The target is bacteriohemerythrin from Gammaproteobacteria.

Target sequence: MDSLSLSWSDDYKIGIAVIDEQHKRLFAYFDELATVIASGNPQGIEVIVNGLVSYAISHNTFEESLMAKARYPMLDAHHKVHESFKSRANKYLRQLEAGCDPLKLAEQVRIFIGLWLINHVKQEDRDYVPYVQKIDSGSLLSGLWKKLFR

Starting minibinder sequence: MTEAQRKAVERINLRINHLAVGVQALRDVMARYEGDEGSEPYRVAERQMRRKQAEARRLRARLDRIYRAA

All structures and binding outcomes described here are computed predictions, not measurements.

## Trial 1: L26P

L26P, in binder helix 1, is predicted to be very harmful relative to the starting design, which remains the baseline. Leucine rests against target M74 and A77, whereas the proline variant cannot be placed reliably on the target. Proline lacks a backbone amide hydrogen and probably disrupts the helix.

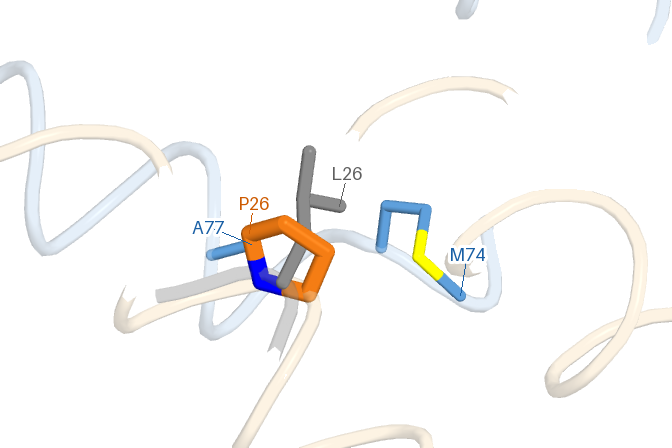
L26P laid onto the earlier pose, with the old side chain gray, the new one orange and target M74 and A77 blue. Each close-up shows one of several predicted models, with close polar atoms joined by dashes; the description keeps to bonds found in a majority of the models.

## Trial 2: V44I

V44I, in helix 2, gives a better predicted binder and becomes the baseline. Both side chains contact target M74, and the extra carbon may fit more snugly against this nonpolar neighbor. The gain comes although binder E40 loses its hydrogen bond to target Y131 and binder P41 leaves target P73.

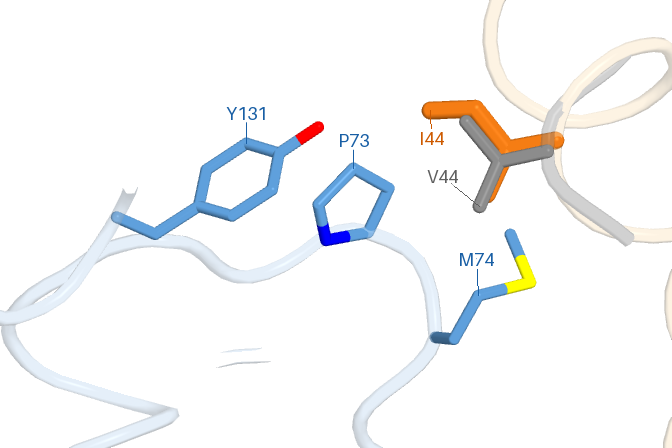
V44I with target P73, M74 and Y131.

## Trial 3: A25S

The helix 1 mutation A25S is predicted to be strongly harmful and is dropped. Alanine sits against target A77 and K80, but with serine no dependable binding arrangement emerges. Burying a hydroxyl without a hydrogen-bond partner may be the cost.

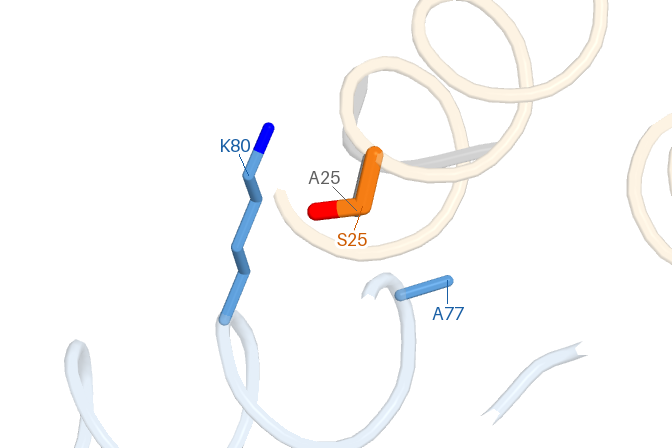
A25S with target A77 and K80.

## Trial 4: A45G

A45G, in helix 2, is predicted to be helpful and joins V44I in the baseline. Alanine lies against target M74, which glycine only grazes. Binder V29 gains contact with target D76 and A77, and binder R32 with D76. Although glycine usually destabilizes helices, removing the methyl may let helix 1 settle closer to the target.

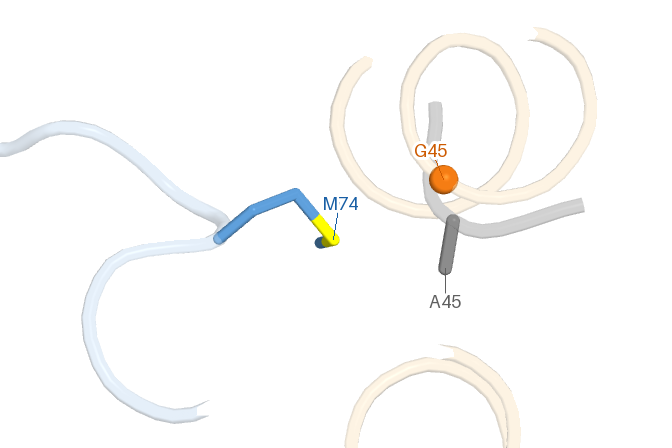
A45G beside target M74.

## Trial 5: R51A

R51A, in helix 2, yields a much poorer predicted binder and is not kept. Arginine forms a salt bridge with target D127, while alanine makes no lasting target contact. Binder R15 also leaves target L115. The missing charge pair is the likely cause, and a new hydrogen bond from binder R11 to target S3 does not compensate.

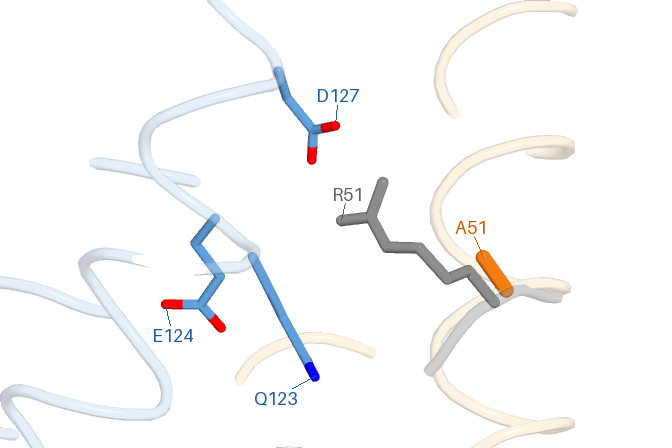
R51A with target Q123, E124 and D127.

## Trial 6: H18Q

H18Q, in helix 1, is predicted to be harmless but no improvement, so the baseline stands. Histidine contacts target N119 and hydrogen-bonds to target E124, whereas glutamine merely brushes target L115, W116 and N119. Binder D28 also loses its salt bridge to target K80. These polar links therefore seem dispensable.

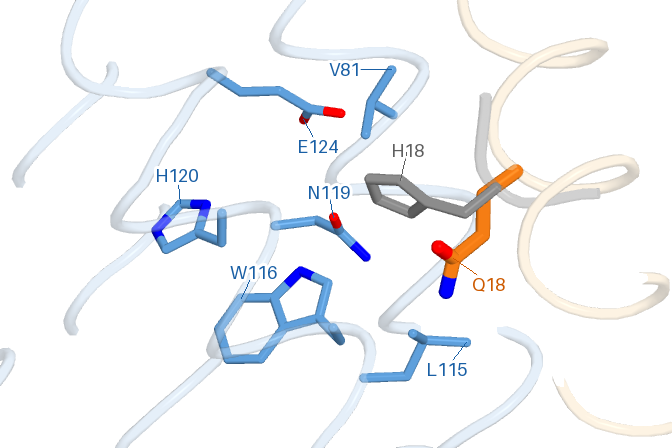
H18Q with target L115, W116, N119 and E124.

## Trial 7: R51L

R51L is predicted to be very harmful, and arginine stays. Leucine gives up the salt bridge to target D127 and finds no stable partner, while binder L26 loses target M74 and A77. Binder R47 and Q48 pick up polar bonds to D127, but these apparently cannot replace the original pairing.

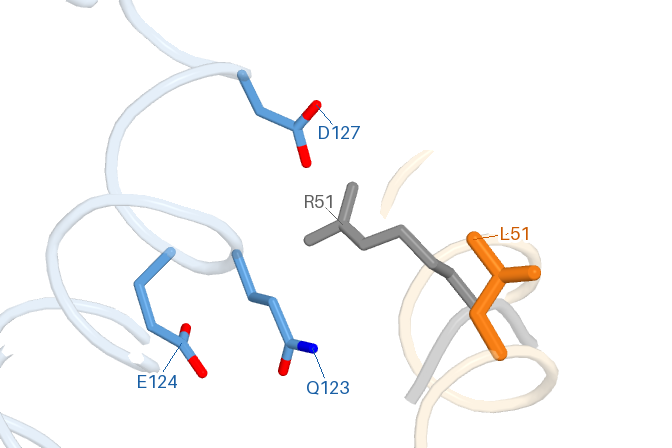
R51L with target Q123, E124 and D127.

## Trial 8: K7R

K7R, early in helix 1, leaves predicted binding about the same and is not adopted. Lysine only skims target M1 and D2, and arginine only M1. Exchanging one positive side chain for another at the rim probably changes little.

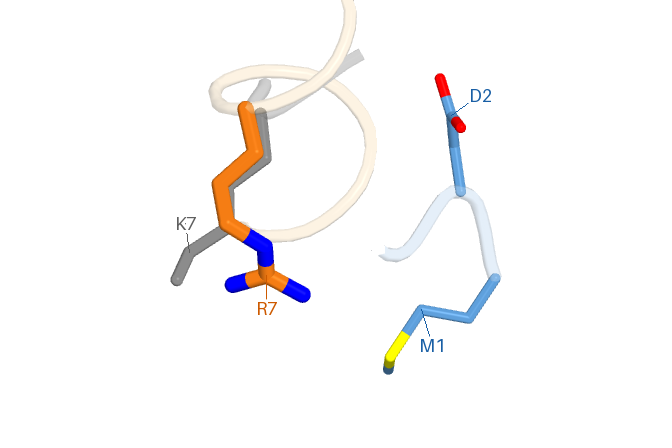
K7R near target M1 and D2.

## Trial 9: V21Q

With V21Q in helix 1, the design is a poorer predicted binder, so valine is retained. Valine nestles against target V81 and S84, and glutamine trades this for a hydrogen bond to S84. Compact nonpolar packing appears to be worth more here than the polar bond.

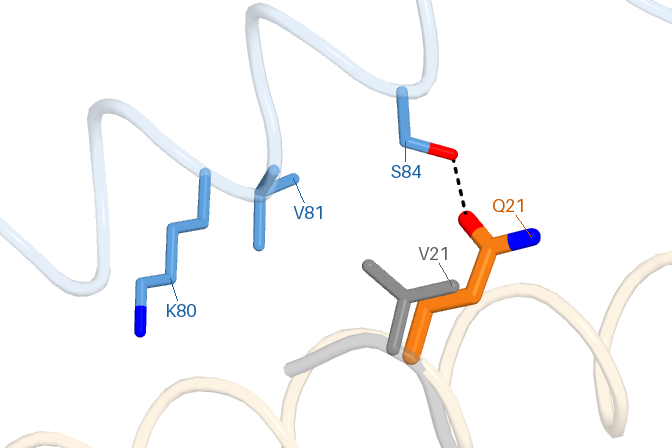
V21Q with target K80, V81 and S84.

## Trial 10: R15Y

R15Y, in helix 1, is predicted to be harmful and is set aside. Arginine contacts target L115. Tyrosine reaches target F112, L115, W116 and N119, hydrogen-bonding to N119 and the L115 backbone. However, the binder shifts: its R11 leaves target L4 and L115, and its K7 nears the similarly charged target K104. This rearrangement may outweigh the local gains.

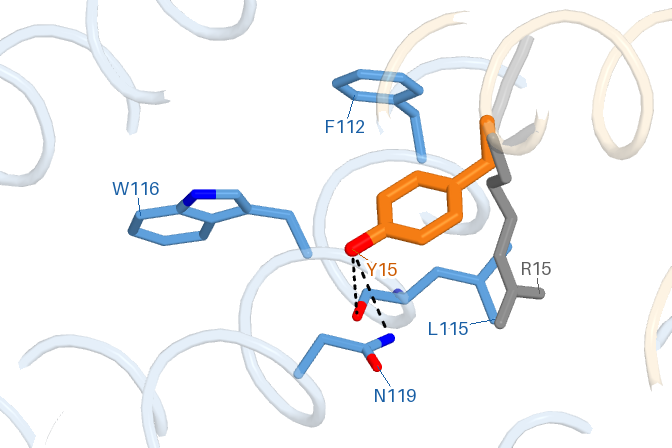
R15Y, with the old binder laid onto the new pose, beside target F112, L115, W116 and N119.

## Trial 11: R51N

R51N makes a poorer predicted binder, leaving the baseline unchanged. Asparagine holds no consistent target contact in place of the salt bridge to target D127, although binder Q48 gains a hydrogen bond there. The penalty is smaller than with alanine or leucine, but polarity alone seems no substitute for arginine's reach and charge.

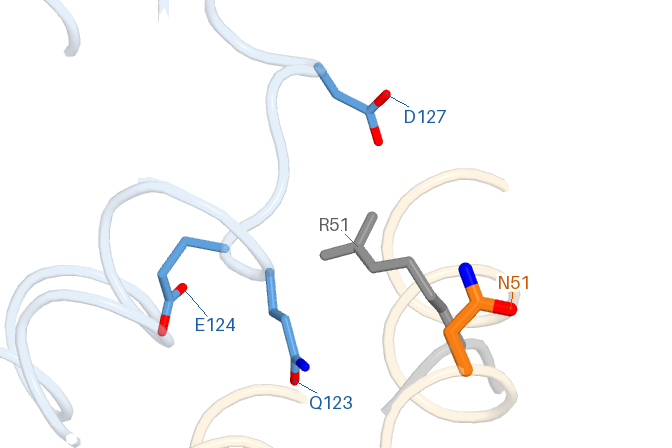
R51N with target Q123, E124 and D127.

## Trial 12: H18F

H18F is predicted to be helpful and enters the baseline. Phenylalanine forgoes the hydrogen bond to target E124, keeps contact with target N119 and adds target F112, L115 and W116, a hydrophobic patch that plausibly suits an aromatic ring. Other gains may contribute: binder N17 hydrogen-bonds to target R88, and binder L19 and K52 engage target Q123.

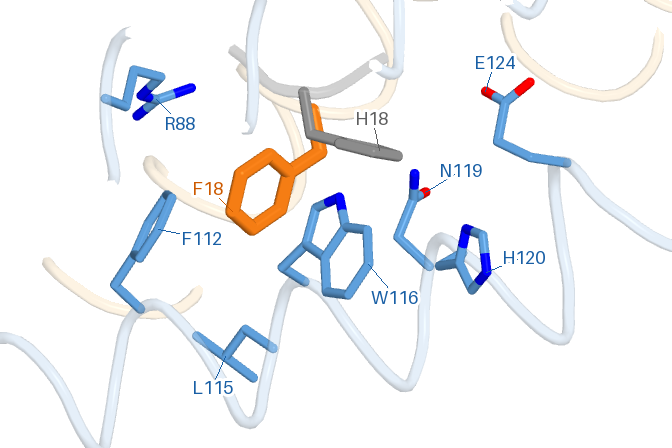
H18F with target R88, F112, L115, W116, N119 and E124.

## Trial 13: V29I

V29I, in helix 1, gives a far poorer predicted binder and is discarded. Both residues touch target M74, D76 and A77, so their own contacts do not explain the result. Binder R32 loses packing against D76, and helix 2 rearranges its contacts around target Q123 and D127. The added bulk may alter how the binder sits.

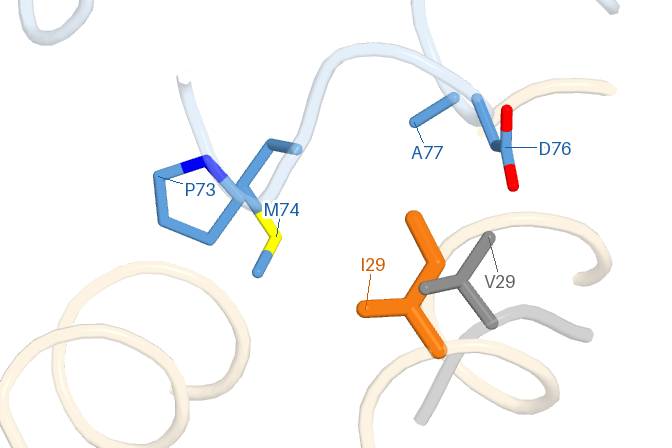
V29I with target P73, M74, D76 and A77.

## Trial 14: F18K

F18K is predicted to be strongly harmful, so phenylalanine remains. Lysine touches only target V81, abandoning the ring's contacts with target F112, L115, W116 and N119. The hydrogen bond from binder N17 to target R88 also disappears. A charged tip is probably ill suited to this largely nonpolar patch.

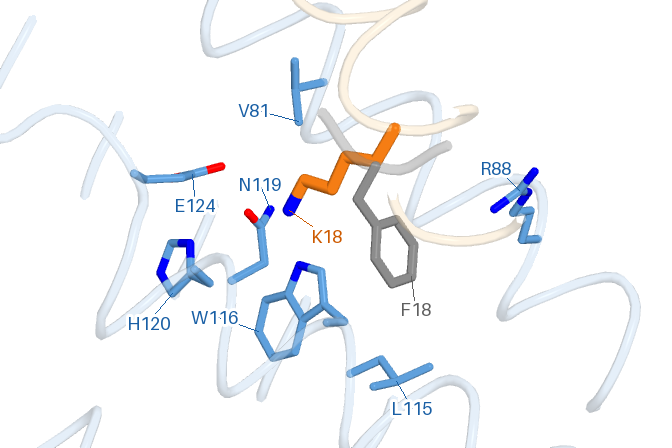
F18K with target V81, R88, L115, W116 and N119.

## Trial 15: F18R

F18R produces a much poorer predicted binder and is not carried forward. Arginine keeps target N119 and forms a salt bridge with target E124, but loses target F112, L115 and W116. Even with new hydrogen bonds from binder R15 to target N119 and Q123, polar contacts seem unable to repay the lost hydrophobic packing.

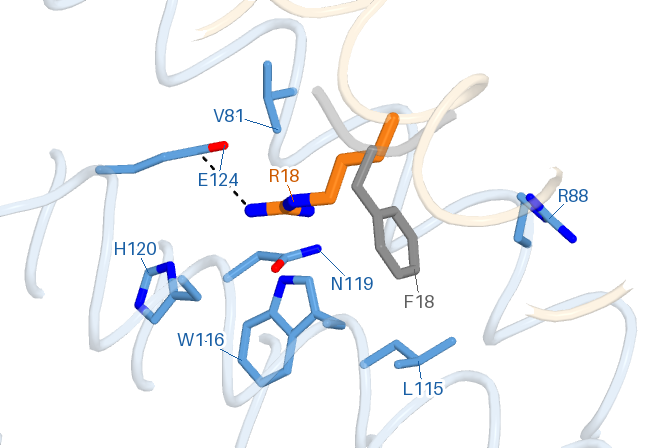
F18R with target L115, W116, N119 and E124.

## Trial 16: F18I

F18I is predicted to be harmful, and the baseline holds. Isoleucine retains target L115 and N119 but misses F112 and W116, and binder L19, R51 and K52 lose contacts with target Q123. The setback is milder than with the charged residues, suggesting that nonpolar character helps and a broad ring helps more.

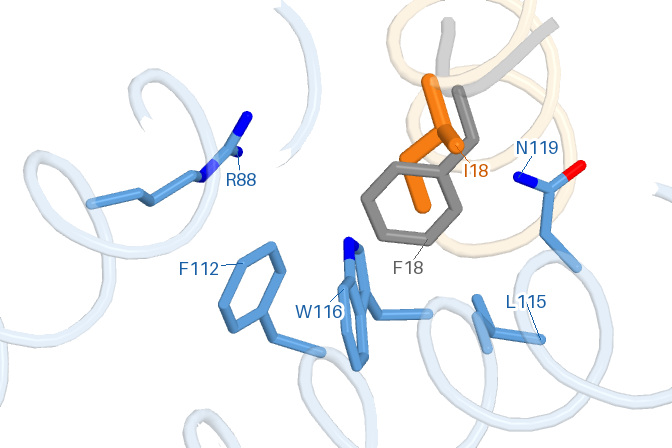
F18I with target F112, L115, W116 and N119.

## Trial 17: R51E

R51E is predicted to be very harmful and is rejected. In this baseline, arginine both pairs with target D127 and hydrogen-bonds to the backbone of target Q123. Glutamate sustains no target contact, and its negative charge is probably repelled by D127.

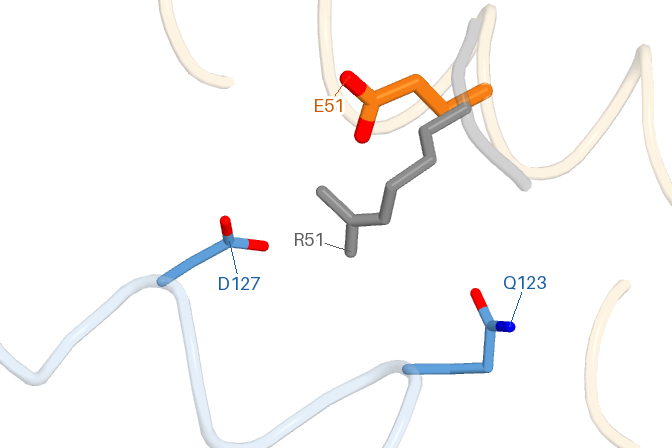
R51E with target Q123 and D127.

## Final design and the target's preferences

The best design carries V44I, A45G and H18F, and is a far better predicted binder than the starting design.

Final sequence: MTEAQRKAVERINLRINFLAVGVQALRDVMARYEGDEGSEPYRIGERQMRRKQAEARRLRARLDRIYRAA

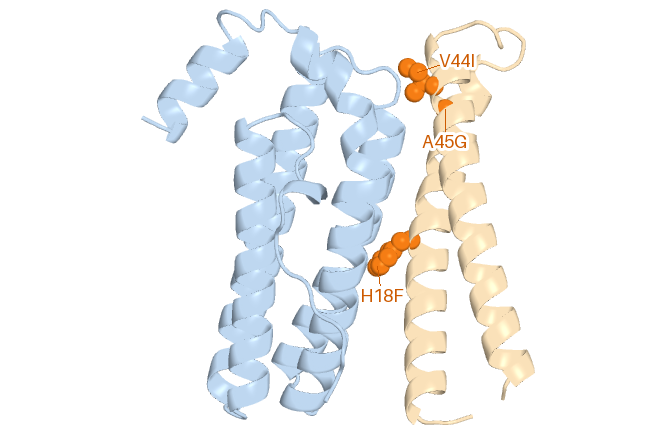
The final complex, with the target pale blue, the binder pale orange and side chains that differ from the start as orange spheres.

On binder helix 1, the predictions favor phenylalanine at position 18, facing target F112, L115 and W116, in a hydrophobic region that binder L14 also contacts. Further along, they favor compact nonpolar residues: valine at 21 against target V81, alanine at 25 against target A77 and K80, and valine at 29 against target M74, D76 and A77. Binder L26 adds packing against A77.

On helix 2, they favor isoleucine at 44 against target M74 and Y131, glycine at 45, and arginine at 51 paired with target D127, where every replacement tried is predicted to be harmful. Salt bridges from binder R32 and K52 to target D76 and E124, respectively, are also present, though neither binder residue is mutated in these trials.

The predictions disfavor proline at binder position 26, polar replacements at 21 and 25, extra bulk at 29, positive charge at 18 and tyrosine at 15. Overall, they favor covering the target's nonpolar patches and keeping the R51 salt bridge over adding polar bonds at the expense of that fit.